A surface made of aspartates, threonines and small hydrophobic side chains poses an awkward problem: its charged groups are comfortable in water, and a binder must repay the cost of covering them. Here that surface is a largely helical patch on the nitrogen regulatory protein P-II from Alphaproteobacteria, and the binder is a nanobody.

Target sequence: MDSPLRKLTLVCPKSIQPTVLDTLDAIDPPLPGYTSHDGLGHGSSMDLASTAEKVKGAMKVFTVLMVLPENAIPLVLETIRQACPRRQISYWIEPVLDFGRLK

Starting nanobody: QVQLQESGGGLVQPGGSLRLSCAASGFTFRDYGMSWVRQAPGEGREWVSYISKRGGFKYYADSVKGRFTIARDNVKNTLYLLMDSLKSDDTAVYYCARAKITATNEPLSLTADVWGQGTQVTVSS

Backbone model:
């Protein structure tokens, strides 16, 4: 019986996007896939890098969304942590009621 | 036709530097990880370095850490190896390889499916 499905969301500084995505692509067994998009992160704990970011109080980020079995999440999180030490990456996990493809 | 061609090898004195290049053709270079592998006379192949497809992840053998730098240019479809502080132990044929790394709870697994013909690096006084 497979582990229940969860939605894992990662919010990462844009500057580490190549590292995060390359790390996800290297995971074995292969992840079922992910969706990502750009955004601006706001918050008092943001690691602001540029003068424009410091003036705005916002940082360029990207968000990665994936649906995967709960028991796969520790491998994903630990692998990202090892690849991106000392970087602020926020994540959260949500239950998934149903997941599939329409066709 | 998938092809990798190395260049930049030669004879150099200990402490010297070289830059190896590898021109890639016949495949979408930016979709693949790449590696340098070397083979000294009478020895097996040794993985020297790896770079992921976006350049976000790099790996080096302990024997070359701090001295060698791997880089790629996905616009020019070229892989590089910058070698500094060369030693006689670095003498080998250096191969460019199209590579894949996998991450598990085990040690990293590195494999290659396309190889170049190699370029000779000789470090001697």
């Amino acid at each position: 019986m497979d582990s229940p499905l969860r939605k894992l969301t990662l919010v990462c500084p844009k500057s580490i996007q190549p590292t995060v995505l390359d790390t996800l692509d290297a995971i074995d067994p292969p992840l079922p896939g992910y969706t990502s998009h750009d955004g601006l992160g706001h918050g008092s704990s943001m690691d602001l890098a540029s003068t424009a970011e410091k003036v705005k109080g916002a940082m360029k980020v990207f968000t990665v969304l994936m649906v995967l079995p709960e028991n796969a999440i520790p491998l994903v999180l630990e692998t990202i942590r090892q690849a991106c030490p000392r970087r602020q990456i926020s994540y959260w996990i949500e239950p998934v009621l149903d997941f599939g493809r329409l066709k | 036709q998938v092809q990798l061609q190395e260049s930049g090898g030669g004879l150099v004195q200990p402490g010297g530097s070289l830059r190896l290049s590898c021109a890639a053709s016949g495949f979408t270079f930016r979709d693949y990880g790449m590696s340098w592998v070397r083979q000294a006379p009478g020895e097996g192949r040794e993985w020297v370095s790896y770079i992921s497809k976006r350049g976000g992840f790099k790996y080096y053998a302990d024997s070359v850490k701090g001295r060698f730098t791997i880089a790629r240019d996905n616009v020019k479809n070229t892989l590089y190896l910058l070698m500094d502080s060369l030693k006689s132990d670095d003498t080998a044929v250096y191969y460019c390889a199209r590579a894949k790394i996998t991450a598990t709870n085990e040690p990293l697994s590195l494999t290659a499916d396309v190889w170049g013909q190699g370029t000779q690096v000789t470090v001697s006084s």

All structures and outcomes described here are predictions, not laboratory measurements. Residues are numbered sequentially along each chain, without an antibody numbering scheme. Each variant is compared with the parent, the best design so far. The first parent is the starting nanobody, which cannot be placed reliably on the target.

The first variant changes serine 52 to threonine in the binder's CDR2 loop and threonine 104 to asparagine in CDR3. It ranks better and becomes the parent. There is now a defined pose, in which Thr52 hydrogen-bonds to the target's Asp22 while Asn104 makes no consistent contact. Serine also carries a hydroxyl, so that bond alone does not explain the gain.

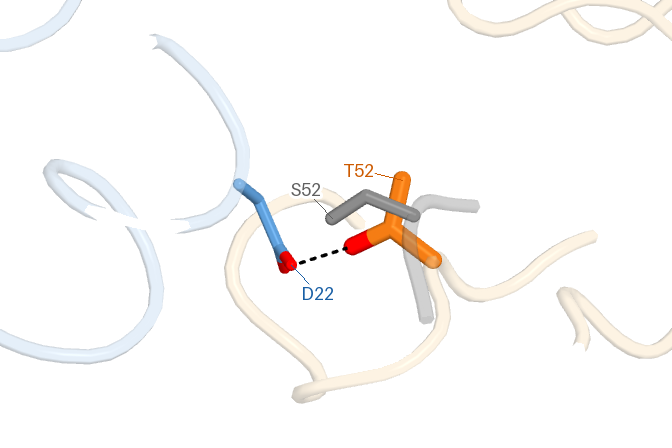
Serine 52 to threonine beside target Asp22, with the old side chain gray, the new one orange and the target's residues blue. These views use one predicted model apiece and draw its polar contacts as dashes; only those that persist from model to model count as bonds in the text.

Changing glycine 55 to asparagine in CDR2 and alanine 103 to valine in CDR3 makes the modelled interaction much weaker. In the parent, Gly55 grazes the target's Pro18 and Asp22, and Ala103 just reaches its Ala26. The variant has no dependable pose. Both substitutions add bulk, so crowding at either position is possible.

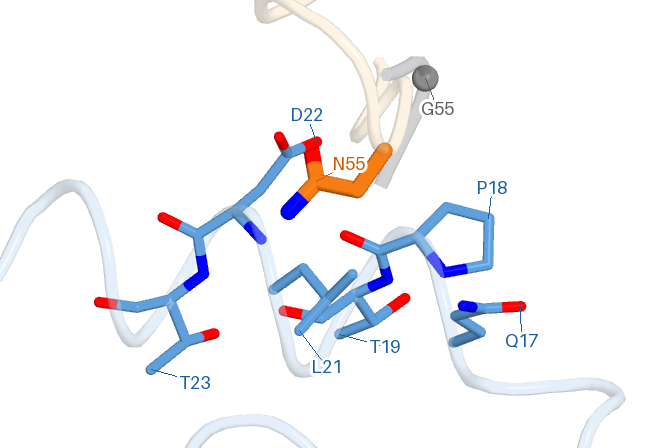
Glycine 55 to asparagine, laid onto the parent's pose near target Pro18, Thr19 and Asp22.

With lysine 53 to methionine and phenylalanine 57 to isoleucine, both in CDR2, computed binding goes down sharply. The parent's Lys53 forms a salt bridge with target Asp25, and Phe57 rests against target Thr19, Asp22 and Ala83. Methionine is long like lysine but uncharged, and isoleucine gives up the flat ring. Either loss could explain why the binder no longer settles in place.

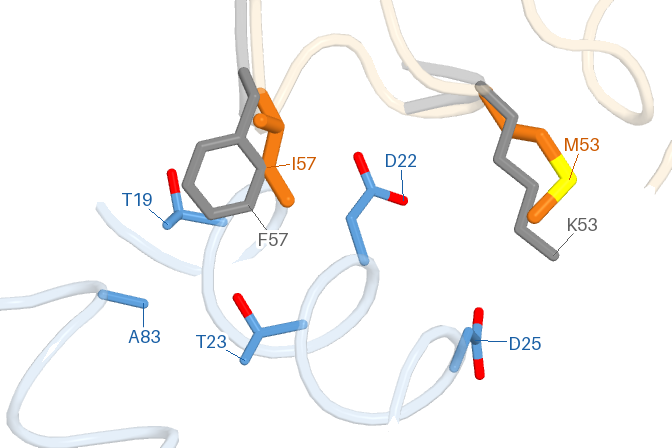
Lysine 53 to methionine and phenylalanine 57 to isoleucine, with target Thr19, Asp22, Asp25 and Ala83.

Next, lysine 53 to histidine is paired with glycine 56 to arginine, and the variant ranks far worse. Histidine is shorter than lysine and mostly neutral, a poor partner for target Asp25. The parent's Gly56 hydrogen-bonds through its backbone to target Thr19 and Asp22, a close approach that arginine may obstruct despite its attractive charge. No reliable pose remains.

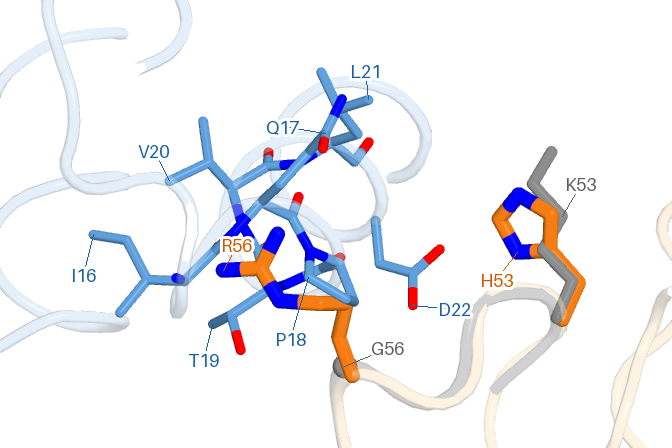
Lysine 53 to histidine and glycine 56 to arginine, overlaid on the parent's pose near target Pro18, Thr19 and Asp22.

Threonine 52 to asparagine with alanine 103 to tryptophan is predicted to impair binding severely. The first removes the hydroxyl that bonds to target Asp22, and the second puts a large ring system where a methyl group brushed target Ala26. The binder's placement becomes uncertain, and the two effects cannot be separated.

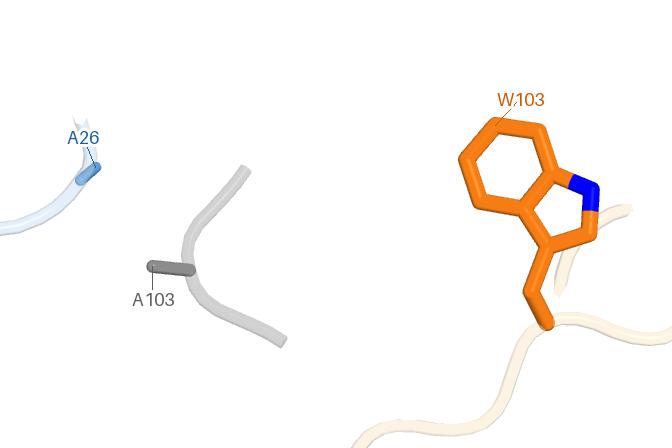
Alanine 103 to tryptophan, set on the parent's pose beside target Ala26.

When arginine 54 and phenylalanine 57 both change to histidine, the modelled interface deteriorates badly. The parent's Arg54, in the middle of CDR2, lies against the target's Pro18, Leu21 and Asp22 and forms salt bridges with its Asp22 and Asp25. It also hydrogen-bonds to the target's Tyr34 and Leu21 backbone, and through its own backbone to Asp22. Histidine lacks that reach and steady charge, and at 57 it makes a packing ring more polar. Both changes may contribute to the loss of a defined pose.

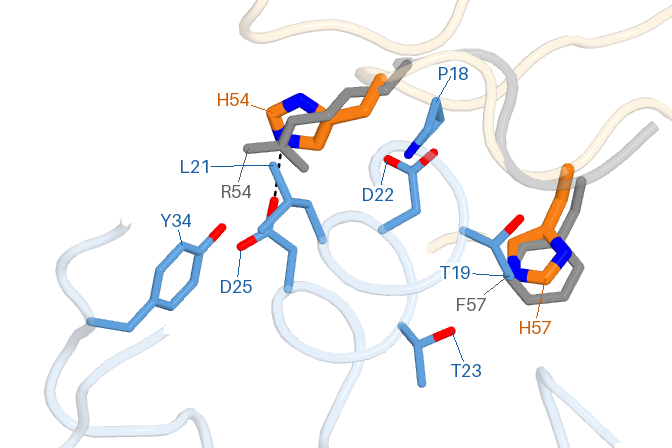
Arginine 54 and phenylalanine 57 to histidine, among target Pro18, Thr19, Leu21, Asp22, Asp25 and Tyr34.

A variant carrying arginine 54 to tyrosine and glycine 56 to glutamate ranks far worse, with no trustworthy placement. Tyrosine can pack and hydrogen-bond, but it cannot replace two salt bridges. Glutamate brings a negative charge to where the binder's backbone met target Asp22, probably adding repulsion to crowding.

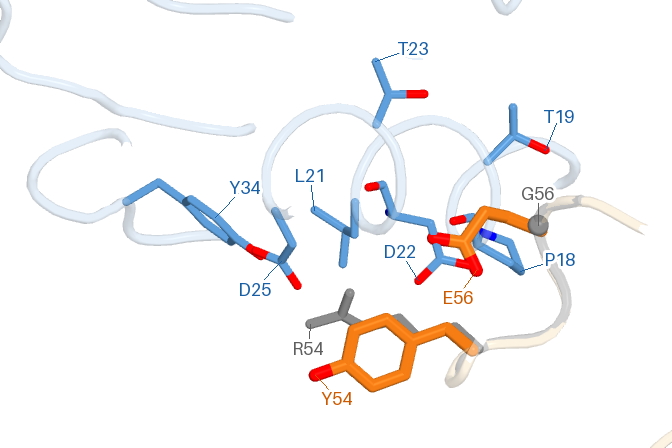
Arginine 54 to tyrosine and glycine 56 to glutamate, laid onto the parent's pose near target Thr19, Asp22 and Asp25.

Lysine 53 to glycine, together with glycine 56 to serine, greatly weakens the modelled interaction and leaves the pose unresolved. Glycine at 53 removes both the packing and the salt bridge with target Asp25. Serine is a modest addition at 56, but it could still disturb the backbone bonds there, since glycine adopts conformations that other residues find costly.

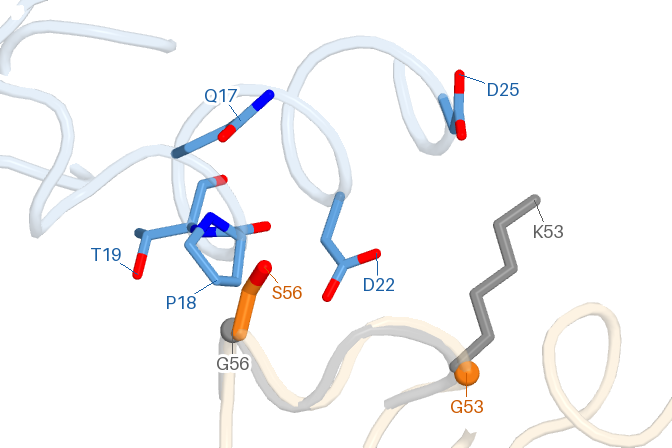
Lysine 53 to glycine and glycine 56 to serine, overlaid on the parent's pose with target Thr19, Asp22 and Asp25.

For lysine 53 to asparagine plus phenylalanine 57 to serine, computed binding falls steeply. Neutral asparagine cannot form the ion pair with target Asp25, and serine is too small to cover target Thr19, Asp22 and Ala83 as the ring did. No clear pose emerges, which suggests that polarity alone is not enough for this polar surface.

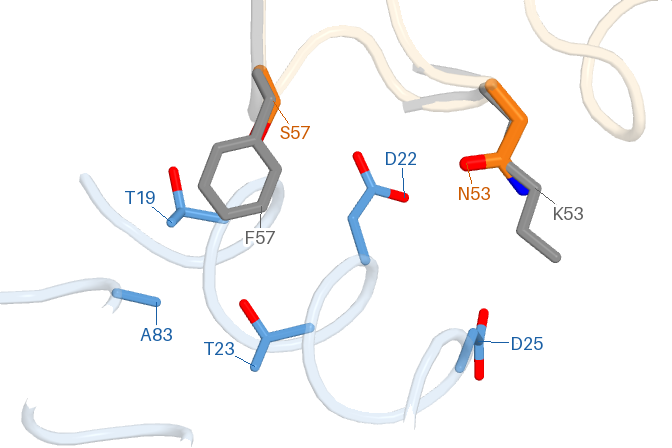
Lysine 53 to asparagine and phenylalanine 57 to serine, set on the parent's pose by target Thr19, Asp22, Asp25 and Ala83.

Arginine 54 to tyrosine returns, now with glycine 56 to histidine, and is predicted to impair binding heavily. The pose is lost even without a negative charge at 56, so repulsion is not needed to explain the earlier tyrosine result. Both variants remove the salt bridges to target Asp22 and Asp25 and add a side chain where the backbone approached the target closely.

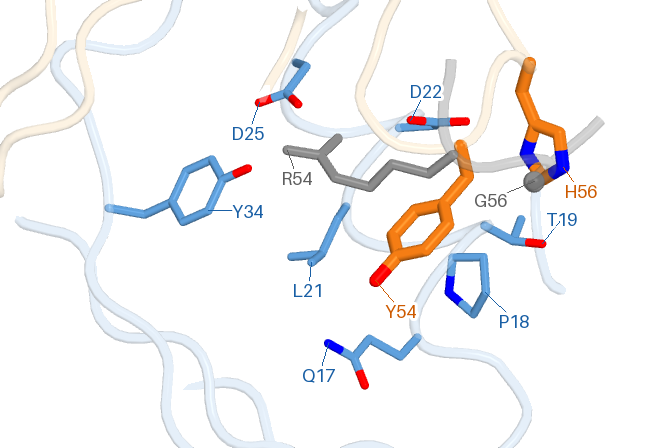
Arginine 54 to tyrosine and glycine 56 to histidine, with target Pro18, Thr19, Asp22, Asp25 and Tyr34.

Combining glycine 55 to isoleucine with alanine 103 to tryptophan makes the modelled interface far worse. Light contacts with target Pro18, Asp22 and Ala26 give way to an undefined pose. Branched isoleucine may distort the CDR2 turn, or tryptophan may not fit. A light contact does not necessarily mean there is room to grow.

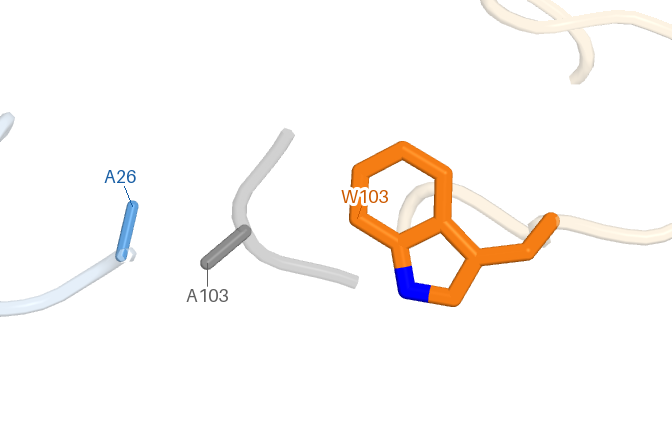
Alanine 103 to tryptophan, laid onto the parent's pose next to target Ala26.

With phenylalanine 57 to leucine and, in CDR3, threonine 102 to asparagine, computed binding goes up, and both substitutions are carried forward. Thr102 had no lasting contact, whereas Asn102 touches and hydrogen-bonds to Asp28 in a target loop. Leu57 stays against target Thr19 and trades Asp22 and Ala83 for Thr23. Elsewhere, Thr52 gains packing against target Asp22, and Arg54 loses its bond to target Tyr34. The new CDR3 foothold is a plausible source of the gain, though leucine may share in it.

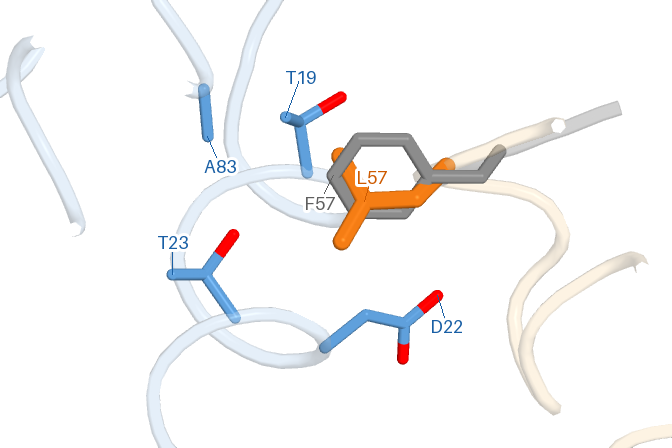
Phenylalanine 57 to leucine, with target Thr19, Asp22, Thr23 and Ala83.

On this parent, glycine 55 to asparagine with asparagine 104 to tyrosine ranks far worse. Gly55 by now makes a backbone hydrogen bond to target Asp22, and Asn104 sits against target Ile27, Leu75 and Thr79 while bonding to the Asp28 backbone. A larger residue could disrupt either arrangement, and the variant cannot be placed with confidence.

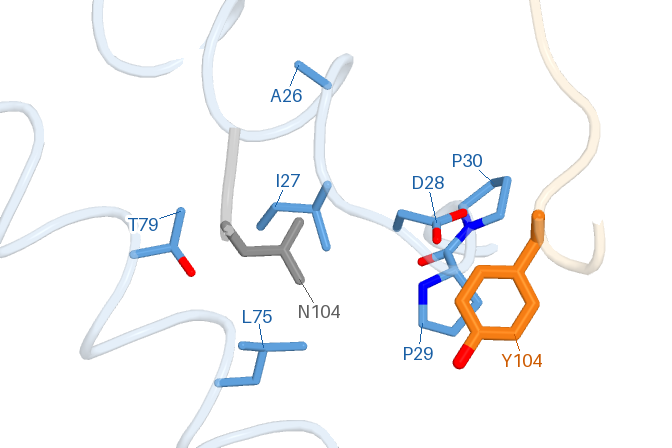
Asparagine 104 to tyrosine, overlaid on the parent's pose near target Ile27, Asp28, Leu75 and Thr79.

When asparagine 102 and alanine 103 both change to leucine, the modelled interaction gets stronger, giving a new parent. Leu102 loses the hydrogen bond to target Asp28 but still leans on that residue. Ala103 already touched target Ala26 and shared a backbone-to-backbone hydrogen bond with it. Leu103 keeps both, extends to target Thr23 and Thr79, and adds a backbone bond to Asp28. It seems to fill space that alanine left open, perhaps with a more suitable shape than valine or tryptophan, although none was tried alone.

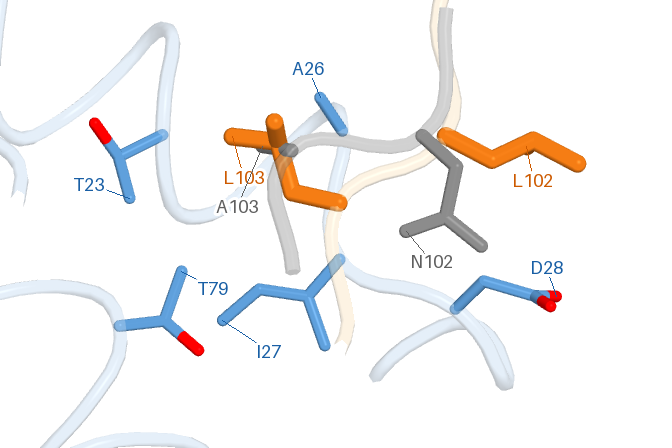
Asparagine 102 and alanine 103 to leucine, with target Thr23, Ala26, Asp28 and Thr79.

Arginine 54 to asparagine with leucine 102 to tyrosine sends computed binding far down. Asparagine is too short and uncharged to reproduce arginine's bridges to target Asp22 and Asp25, while tyrosine puts a ring where leucine met target Asp28. The pose is no longer well defined, and this pair alone cannot show which substitution is responsible.

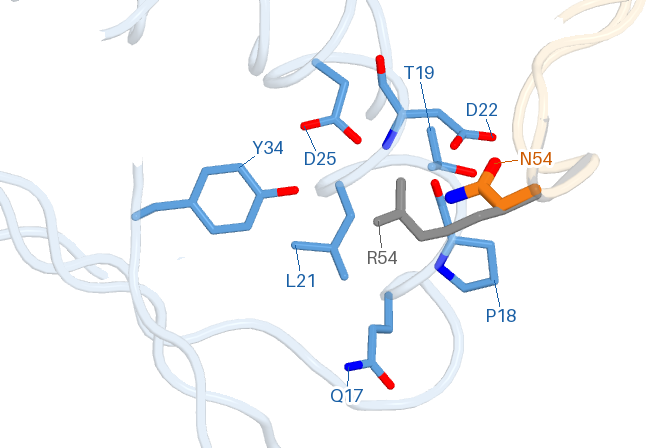
Arginine 54 to asparagine, set on the parent's pose among target Pro18, Leu21, Asp22 and Asp25.

Threonine 52 to serine with leucine 102 to tyrosine is predicted to improve binding, and both are kept. Ser52 retains the hydrogen bond and packing with target Asp22, and Tyr102 lies against target Asp28 as leucine did. The binder's Leu57 shifts from target Thr19 to Asp22, and its Ile101 gains contact with target Ala26. These small rearrangements do not clearly explain the gain. Since Tyr102 is accepted here, however, losing Arg54 probably caused the previous drop.

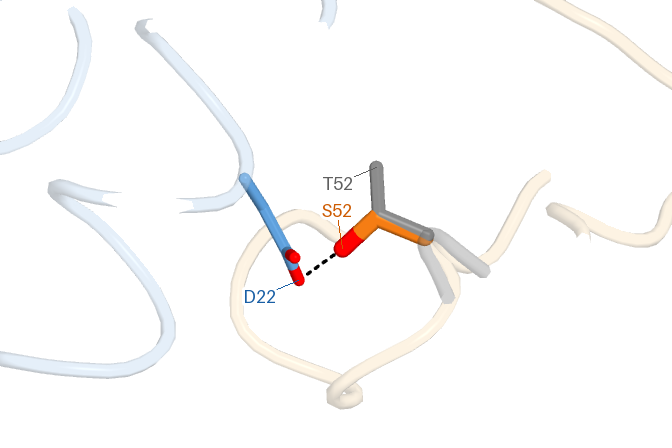
Threonine 52 to serine beside target Asp22.

Changing arginine 54 to serine and, in CDR3, leucine 110 to phenylalanine gives a variant that ranks worse, so the parent stays. Neither residue at 110 makes steady contact. Ser54 hydrogen-bonds to target Asp22 through both side chain and backbone, but arginine's salt bridges and packing are gone. Gly55 and Gly56 also lose their backbone bonds to Asp22, and Lys53 its packing against target Asp25. A new bond from Asn104 to target Asp28 apparently does not compensate. Arg54 may therefore help hold its neighbours in position as well as supplying charge.

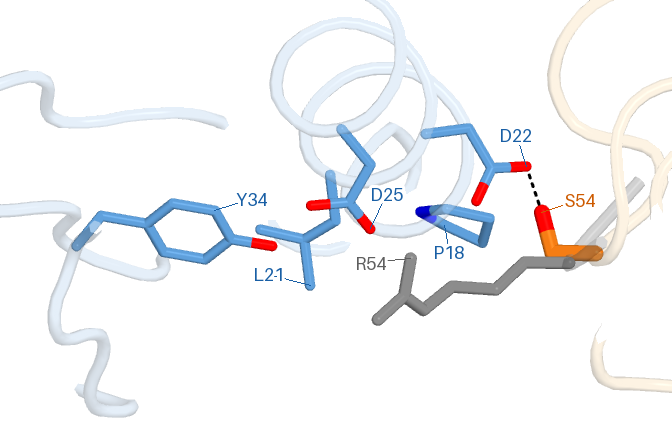
Arginine 54 to serine, with target Pro18, Leu21, Asp22, Asp25 and Tyr34.

The best design overall is the parent carrying Ser52 and Tyr102. It differs from the start by phenylalanine 57 to leucine, threonine 102 to tyrosine, alanine 103 to leucine and threonine 104 to asparagine. It ranks far better than the start, and its interface is confidently predicted.

Final nanobody: QVQLQESGGGLVQPGGSLRLSCAASGFTFRDYGMSWVRQAPGEGREWVSYISKRGGLKYYADSVKGRFTIARDNVKNTLYLLMDSLKSDDTAVYYCARAKIYLNNEPLSLTADVWGQGTQVTVSS

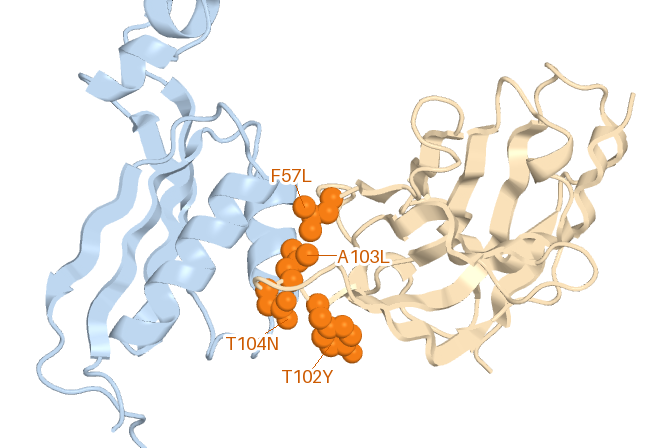
The whole final complex, with the target pale blue, the binder pale orange and the side chains that differ from the start as orange spheres.

Against this target, the predictions favor a CDR2 built around the target's Asp22 and Asp25. That means a small hydroxyl side chain at binder position 52, lysine at 53 to pair with Asp25, and arginine at 54 to bridge both aspartates while resting on target Pro18 and Leu21. Glycines at 55 and 56 offer backbone hydrogen bonds to the helix, and leucine suits the packing role at 57.

In CDR3, they favor Ile101 against target Ala26, Tyr102 and Asn104 against target Asp28, and a leucine at 103 that covers target Thr23, Ala26 and Thr79 while its backbone pairs with the target's. Position 102 accepts varied chemistry. The predictions argue against removing either positive charge, adding side chains to the two glycines, making 57 polar, or placing large aromatics at 103 or 104. Because every substitution came with a partner, these warnings are firmest where the pattern repeats, as it does for Lys53, Arg54 and the glycines.